Student: The surface we're asked to bind mixes greasy patches with charges of both signs, so a binder has to cover oil and still give each charge a suitable partner. The target is a cupin domain-containing protein from Betaproteobacteria, and the binder is an antibody Fv. Here are the sequences, each numbered straight along its chain.
Target: MGGPDYSPVFGGCVEGDRMMVAVMRAPAGKFADLHSHPNEQWIYILEGRLEFHIEDQVQILGPGAVIYIPAEKLHKAGALPDSDCVFFTCKDAASGLHGTKHPE
Starting design: VH: EVKLEESGGGLVQPGGSLKLSCAASGFKFSIYSLSWVRQTPDKRLELVAATNALGEVAYYPDSVKGRFTISRDRAKNTLYLQMSSLKSEDTAMYYCTRDSPVSPYYLAYWGQGTLVTVSA VL: DIVMTQSQKFMSTSVGDRVTVTCKASQNIDSRLAWYQQKPGQSPKGLIYSASTRASGVPDRFIGSGSGTDFTLTISNVQSGDLAEYFCQQTDYPLLTFGAGTKLELK

Tutor: That starting design is our first baseline. On the target, V58, I60, F31 and L34 are greasy, E51, D56, D33 and E104 are acidic, and K30, K76 and K101 are basic. Keep in mind that the structures are models and every effect on binding comes from a computed interface score, not from an experiment.

Student: Let's begin with heavy-chain S100F plus light-chain T53K. S100, in CDR-H3, only grazes target K76, and T53, in CDR-L2, has no steady contact with the target. How does the pair do?

Tutor: This variant ranks far lower, so the baseline stays. The model can't place it reliably, so there are no new contacts to read. F100 may simply be too bulky for the spot a small serine filled, but the two mutations aren't separated.

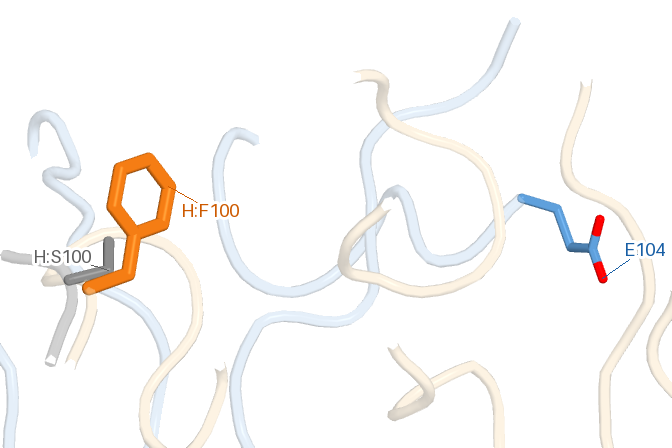
Heavy-chain S100F, with the old side chain in gray, the new one in orange and target residue E104 in blue. Each close-up shows one of several predicted models, with close polar atoms joined by dashes; the text follows the consensus of the predictions, so the two can differ.

Student: Next is light-chain D92F alone. D92 sits in CDR-L3, where it rests on target K30 and forms a salt bridge with it. What does phenylalanine do there?

Tutor: It ranks far lower, and the baseline is unchanged. Again the predicted placement is too uncertain to show contacts. The likely reason is charge: phenylalanine can't offer K30 the negative partner that aspartate does.

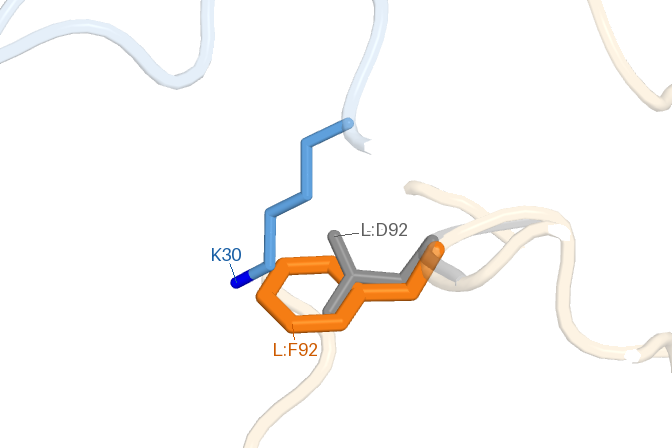
Light-chain D92F laid onto the earlier design's pose, with target residue K30.

Student: Now heavy-chain I31N. I31, in CDR-H1, lies against target D56 and V58. Does a polar side chain suit that spot?

Tutor: The variant ranks level with the baseline, which we keep. N31 hydrogen-bonds to D56, both to its backbone and to its side chain, and still touches V58. Elsewhere, heavy-chain A53 loses its contact with V58, and light-chain D92 loses its packing against K30. Perhaps the new polar contacts and the lost packing roughly cancel.

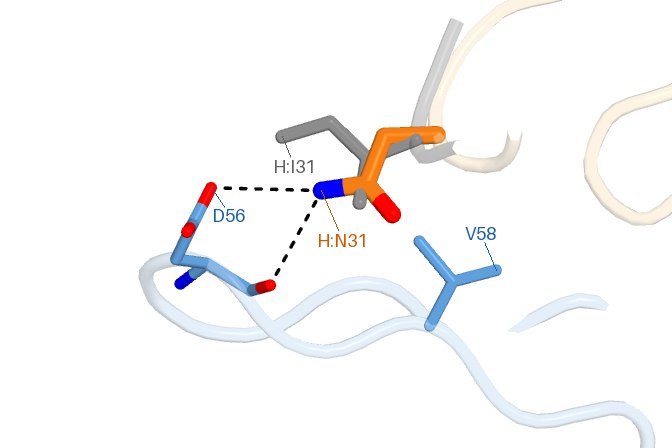
Heavy-chain I31N, with target residues D56 and V58.

Student: The next variant combines heavy-chain A53M with light-chain S31G, R32L and P94I. A53, in CDR-H2, touches target V58. In CDR-L1, S31 has no steady contact, while R32 covers P8 and forms a salt bridge with D33. P94, in CDR-L3, rests on G29.

Tutor: Together they rank far lower, and the baseline stands. No dependable placement comes out of the model, so we can't say which mutation matters most. One plausible cost is R32L, since leucine has no charge to pair with D33.

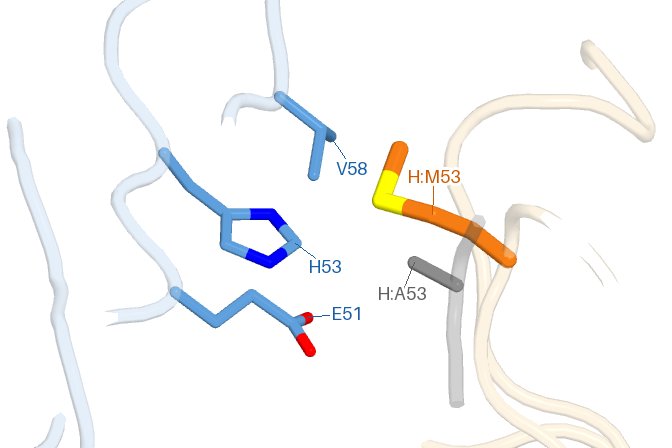
Heavy-chain A53M laid onto the earlier design's pose, with target residues E51, H53 and V58.

Student: What about heavy-chain V102R with light-chain R32K? V102, in CDR-H3, shares a backbone-to-backbone hydrogen bond with target L34 and packs against L34, P103 and E104. R32 has the contacts with P8 and D33 we just described.

Tutor: That variant ranks lower, so we go on with the same baseline. R102 keeps its contact with P103 and E104 but loses both the packing and the hydrogen bond at L34. K32 only brushes F31. Lysine keeps the positive charge, yet the salt bridge with D33 is gone, which may be part of the cost. The pair doesn't tell us how the blame divides.

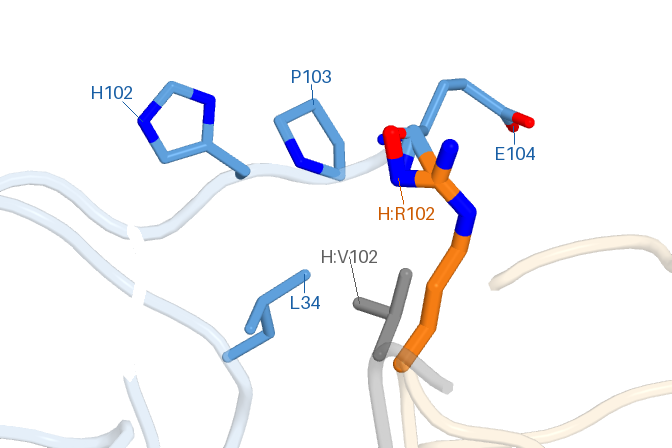
Heavy-chain V102R, with target residues L34, H102, P103 and E104.

Student: Here's a broader one: heavy-chain I31R, N52I and Y59M, with light-chain R32H. I31 lies on target D56 and V58. N52, in CDR-H2, hydrogen-bonds to E51, and Y59, also in CDR-H2, sits on P81. R32 still pairs with D33 and covers P8.

Tutor: It ranks far lower, and the baseline doesn't change. The model has no settled arrangement for this variant. N52I is one likely problem, because isoleucine's side chain can't hydrogen-bond to E51, but nothing here isolates it.

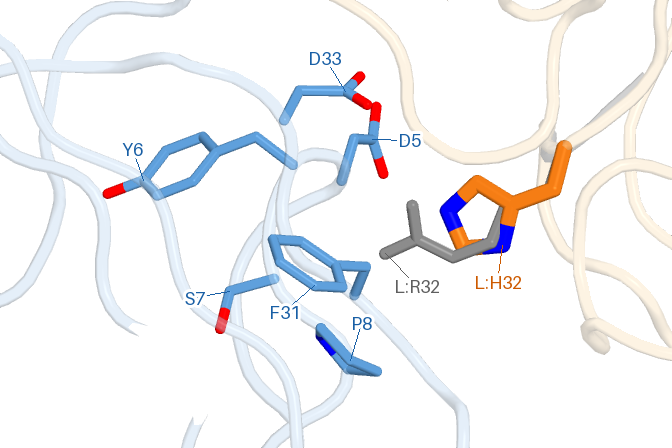
Light-chain R32H, with target residues D5, Y6, S7, P8, F31 and D33.

Student: Now four heavy-chain mutations: K28G, I31T, L54R and Y106D. K28, in CDR-H1, hydrogen-bonds to the backbone of target D56, and I31 packs beside it on D56 and V58. L54, in CDR-H2, covers V58, Q59 and I60. Y106, in CDR-H3, has no steady contact.

Tutor: The set ranks far lower, leaving the baseline in place. Its pose is too doubtful to yield contacts. L54R may hurt by putting a charge where leucine met greasy V58 and I60, though the other three could contribute as well.

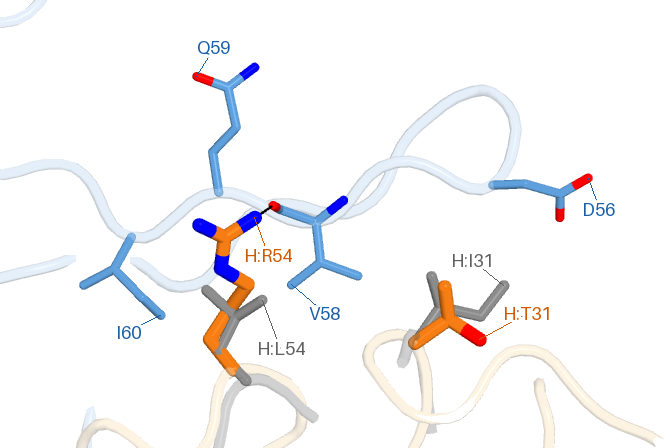
Heavy-chain L54R and I31T, with target residues D56, V58, Q59 and I60.

Student: Then heavy-chain Y105F with light-chain R32W, Y49H and T53I. Y105, in CDR-H3, hydrogen-bonds to the backbone of target G29 and packs on G29 and F31. R32 has its partners at P8 and D33. Y49, a framework residue, grazes P103 and E104, and T53 has no steady contact.

Tutor: This one ranks far lower, and the baseline holds. Once more the placement can't be trusted. Phenylalanine keeps the ring of Y105 but not the hydroxyl, so the hydrogen bond to G29 is a probable loss. Its share of the drop is unknown.

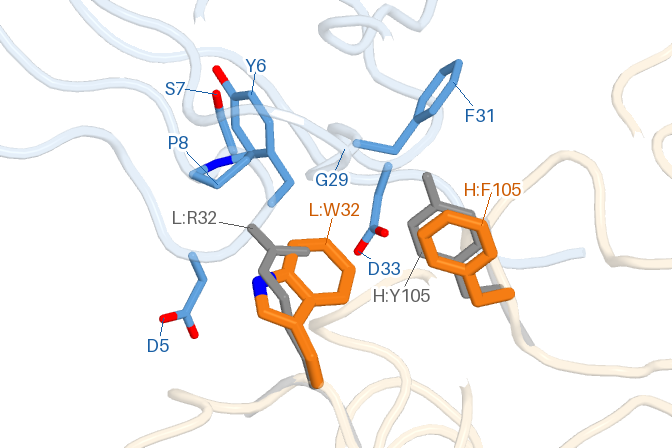
Light-chain R32W and heavy-chain Y105F laid onto the earlier design's pose, with target residues D5, Y6, S7, P8, G29, F31 and D33.

Student: Let's return to CDR-L3 with light-chain P94Y by itself. P94 touches only target G29. What happens with tyrosine?

Tutor: It ranks far higher and becomes the new baseline. Y94 packs on both G29 and P81, and its backbone now shares a hydrogen bond with the backbone of G29. Nearby, heavy-chain Y105 reaches K30 and light-chain Y93 touches G29. Some contacts go: heavy-chain K28 with D56, V57 with P81, and P104 with D33. A large aromatic side chain probably covers this surface better than a small proline.

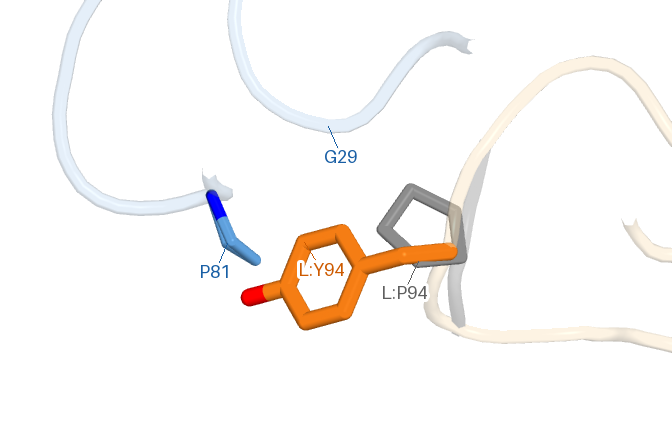
Light-chain P94Y, with target residues G29 and P81.

Student: On that baseline, take heavy-chain P101A, P104K and Y105K with light-chain Y93W. In CDR-H3, the backbone of P101 hydrogen-bonds to target K76, P104 sits on F31 and A32, and Y105 bonds to the G29 backbone while packing on G29, K30 and F31. Y93, in CDR-L3, touches G29.

Tutor: The variant ranks far lower, so P94Y remains the baseline. A101 keeps the backbone bond to K76. K104 stays on F31 and adds a salt bridge with E51, heavy-chain S103 gains a hydrogen bond to D33, and W93 moves onto A28 and K30. K105 still bonds to G29 but no longer packs there. Losing that aromatic packing may outweigh the new polar contacts, though the mutations aren't tested separately.

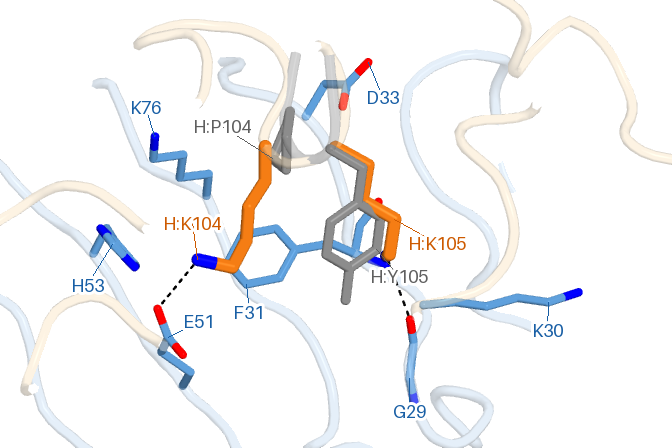
Heavy-chain P104K and Y105K, with target residues G29, K30, F31, D33, E51, H53 and K76.

Student: Heavy-chain S100R comes next, on its own. S100 only skims target K76. Could arginine find an acidic partner nearby?

Tutor: It finds one and still ranks far lower, so the baseline stays. R100 packs on E104 and forms a salt bridge with it, and heavy-chain P104 touches D33 again. Light-chain Y49 loses its packing on E104 and its hydrogen bond to the E104 backbone. The contacts alone don't explain so large a drop.

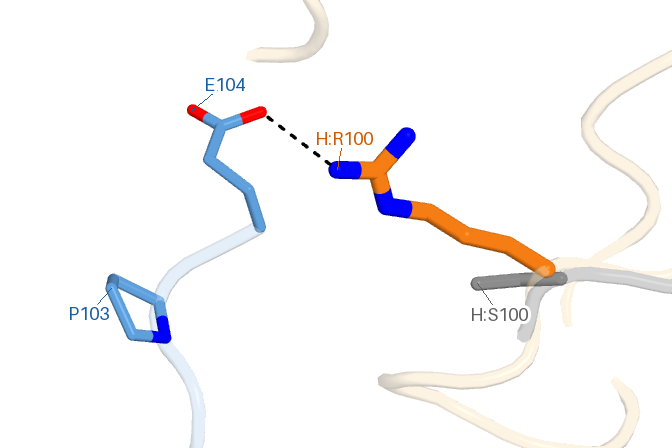
Heavy-chain S100R, with target residues P103 and E104.

Student: Now heavy-chain A53P alone. A53, in CDR-H2, rests on target V58.

Tutor: It ranks about level with the baseline, which is kept. P53 still rests on V58. Heavy-chain L54 gives up I60, and light-chain Y49 loses the same E104 contacts as in the S100R variant. Proline is also small and nonpolar, which probably explains why so little changes.

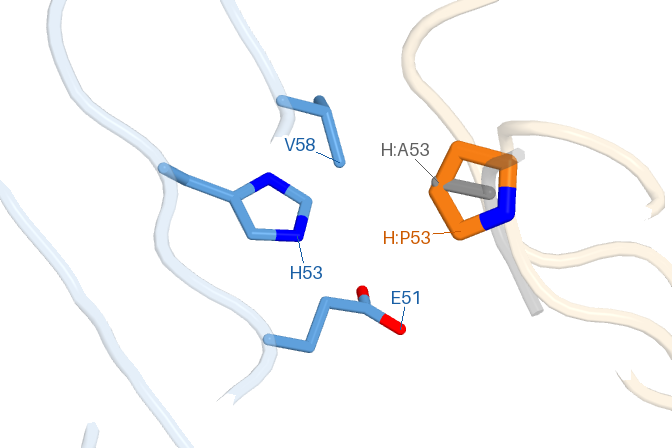
Heavy-chain A53P, with target residues E51, H53 and V58.

Student: Next, heavy-chain G55E with P101Y. G55, in CDR-H2, has no steady contact with the target. P101, in CDR-H3, offers its backbone hydrogen bond to target K76.

Tutor: That pair ranks higher and is the new baseline. E55 still makes no steady contact. Y101 keeps the backbone bond to K76 and adds packing on L34, H53 and K76. Heavy-chain K28 regains its bond to the D56 backbone, while heavy-chain I31 leaves V58 and light-chain Y49 leaves E104. The larger aromatic at 101 is the likelier source of the gain, but G55E wasn't tried apart from it.

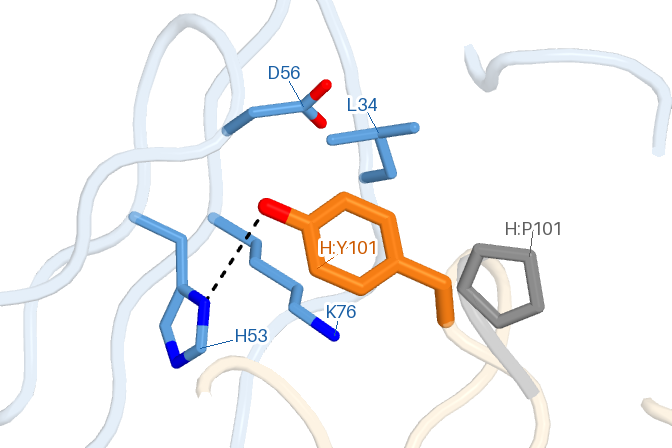
Heavy-chain P101Y, with target residues L34, H53, D56 and K76.

Student: Then four heavy-chain mutations: I31V, Y101W, V102I and Y105I. I31 now touches only target D56. Y101 covers L34, H53 and K76 and bonds to K76 through its backbone. V102 bonds backbone to backbone with L34 and packs on L34 and E104. Y105 bonds to the G29 backbone and packs on G29, K30 and F31.

Tutor: They rank far lower, and the baseline stays as it is. The predicted pose is unreliable, so the new contacts are unknown. Y105I stands out, since isoleucine offers neither an aromatic ring nor a hydroxyl. Still, the drop belongs to the whole set.

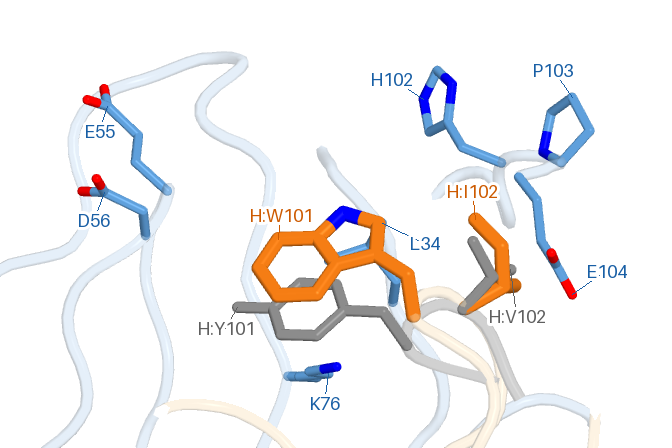
Heavy-chain V102I and Y101W, with target residues L34, E55, D56, K76, H102, P103 and E104.

Student: Another heavy-chain set: S33H, A53P, E56W and P104V. S33, in CDR-H1, has no steady contact. A53 sits on target V58. E56, in CDR-H2, pairs with R49 and touches I60. P104 packs on F31 and A32.

Tutor: This variant ranks higher and becomes the baseline. H33 hydrogen-bonds to E51 and packs on it. P53 stays on V58, W56 keeps I60 but gives up the salt bridge with R49, and V104 covers F31 and K76. Heavy-chain N52 now packs on E51, S103 bonds to D33, and Y101 loses H53. A polar partner for acidic E51 may help. A53P was neutral alone on an earlier baseline, but the other three can't be ranked against each other.

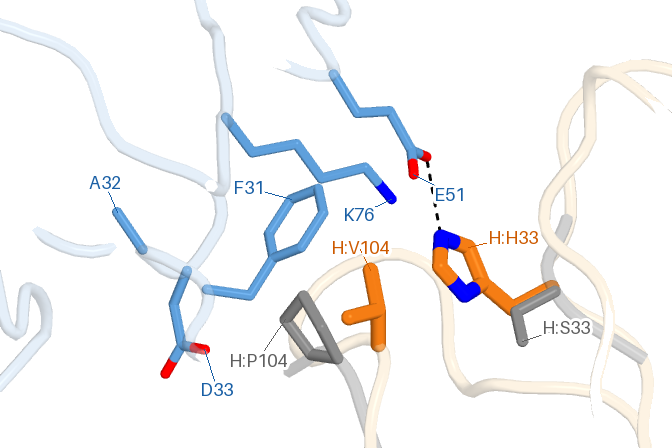
Heavy-chain P104V and S33H, with target residues F31, A32, D33, E51 and K76.

Student: Back to light-chain D92, this time as D92R. The aspartate still packs on target K30 and holds its salt bridge.

Tutor: Arginine ranks far lower, and the baseline stays. R92 touches K30, but with like charge facing like. A few heavy-chain contacts appear, from P53 to E51, W56 to R49 and V57 to L80. Others vanish: heavy-chain N52 with E51, heavy-chain Y105 with K30, and light-chain R32 with P8. Charge repulsion is the likely reason, and it agrees with the D92F result.

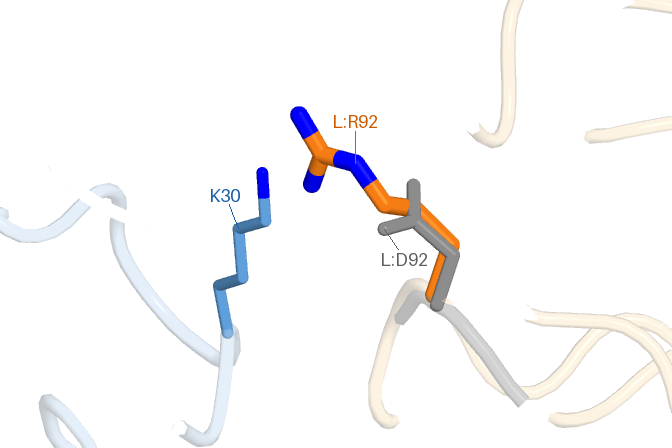
Light-chain D92R, with target residue K30.

Student: And heavy-chain V102R with light-chain S50N? V102 has its backbone bond and packing at target L34, plus contact with E104. S50, in CDR-L2, hydrogen-bonds to K101.

Tutor: It ranks level with the baseline, which isn't replaced. R102 keeps the backbone bond and the packing at L34 but drops E104. N50 loses K101 and only skims D33. Keeping L34 may be why this variant holds its rank when the earlier V102R pair didn't.

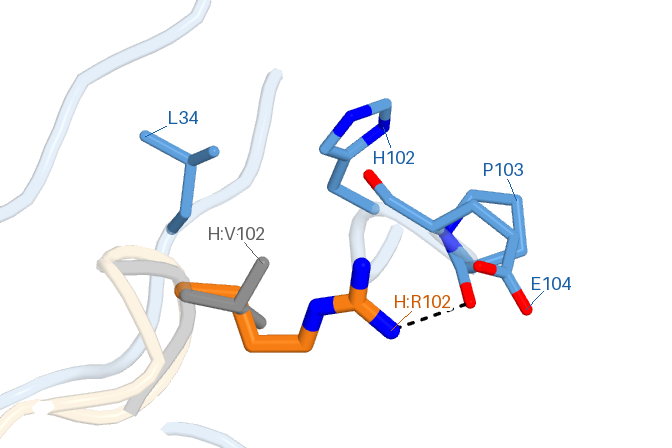
Heavy-chain V102R, with target residues L34, H102, P103 and E104.

Student: So which design ends up on top?

Tutor: The last baseline does, and it ranks far higher than the start. It carries heavy-chain S33H, A53P, G55E, E56W, P101Y and P104V, with light-chain P94Y.
Final design: VH: EVKLEESGGGLVQPGGSLKLSCAASGFKFSIYHLSWVRQTPDKRLELVAATNPLEWVAYYPDSVKGRFTISRDRAKNTLYLQMSSLKSEDTAMYYCTRDSYVSVYYLAYWGQGTLVTVSA VL: DIVMTQSQKFMSTSVGDRVTVTCKASQNIDSRLAWYQQKPGQSPKGLIYSASTRASGVPDRFIGSGSGTDFTLTISNVQSGDLAEYFCQQTDYYLLTFGAGTKLELK

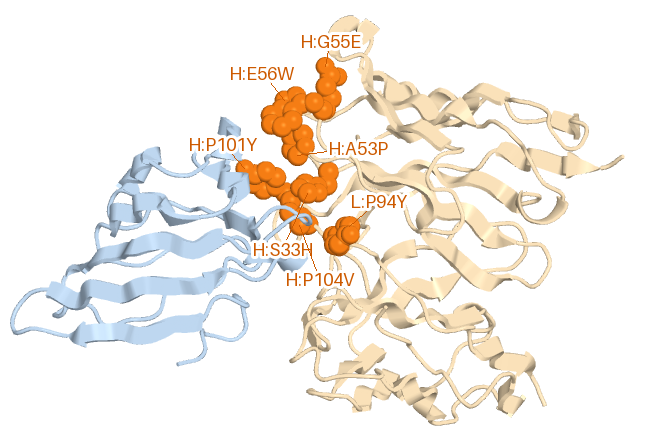
The whole final complex, target in pale blue and binder in pale orange, with the side chains that differ from the start as orange spheres.

Student: What does this target want from a binder?

Tutor: The predictions favor a tyrosine at light-chain 94, resting on target G29 and P81, and an acidic residue at light-chain 92 facing K30. Those are the firmest lessons, because single mutations support them. Both replacements tried at 92, one neutral and one basic, rank far lower.

In CDR-H3, they favor keeping Y105, which combines aromatic packing with a hydrogen bond to G29. Every variant that changes it ranks far lower, though always alongside other mutations. A tyrosine at 101 looks helpful over L34 and K76, with the caveat about G55E. Position 102 seems more tolerant as long as its contacts with L34 survive.

Around E51, polar side chains at heavy-chain 33 and 52 fit the modelled contacts. Next to them, L54 covers the greasy V58 and I60, and a small nonpolar residue at 53 is enough. Light-chain R32 is best left alone, since all the variants that alter it rank lower, but none tests it by itself.

As for what to avoid, the predictions speak against a basic residue facing K30 and against a large side chain at heavy-chain 100, even one that gains a salt bridge. A new contact is a clue, not a guarantee, and whether any of these designs really binds is still unknown.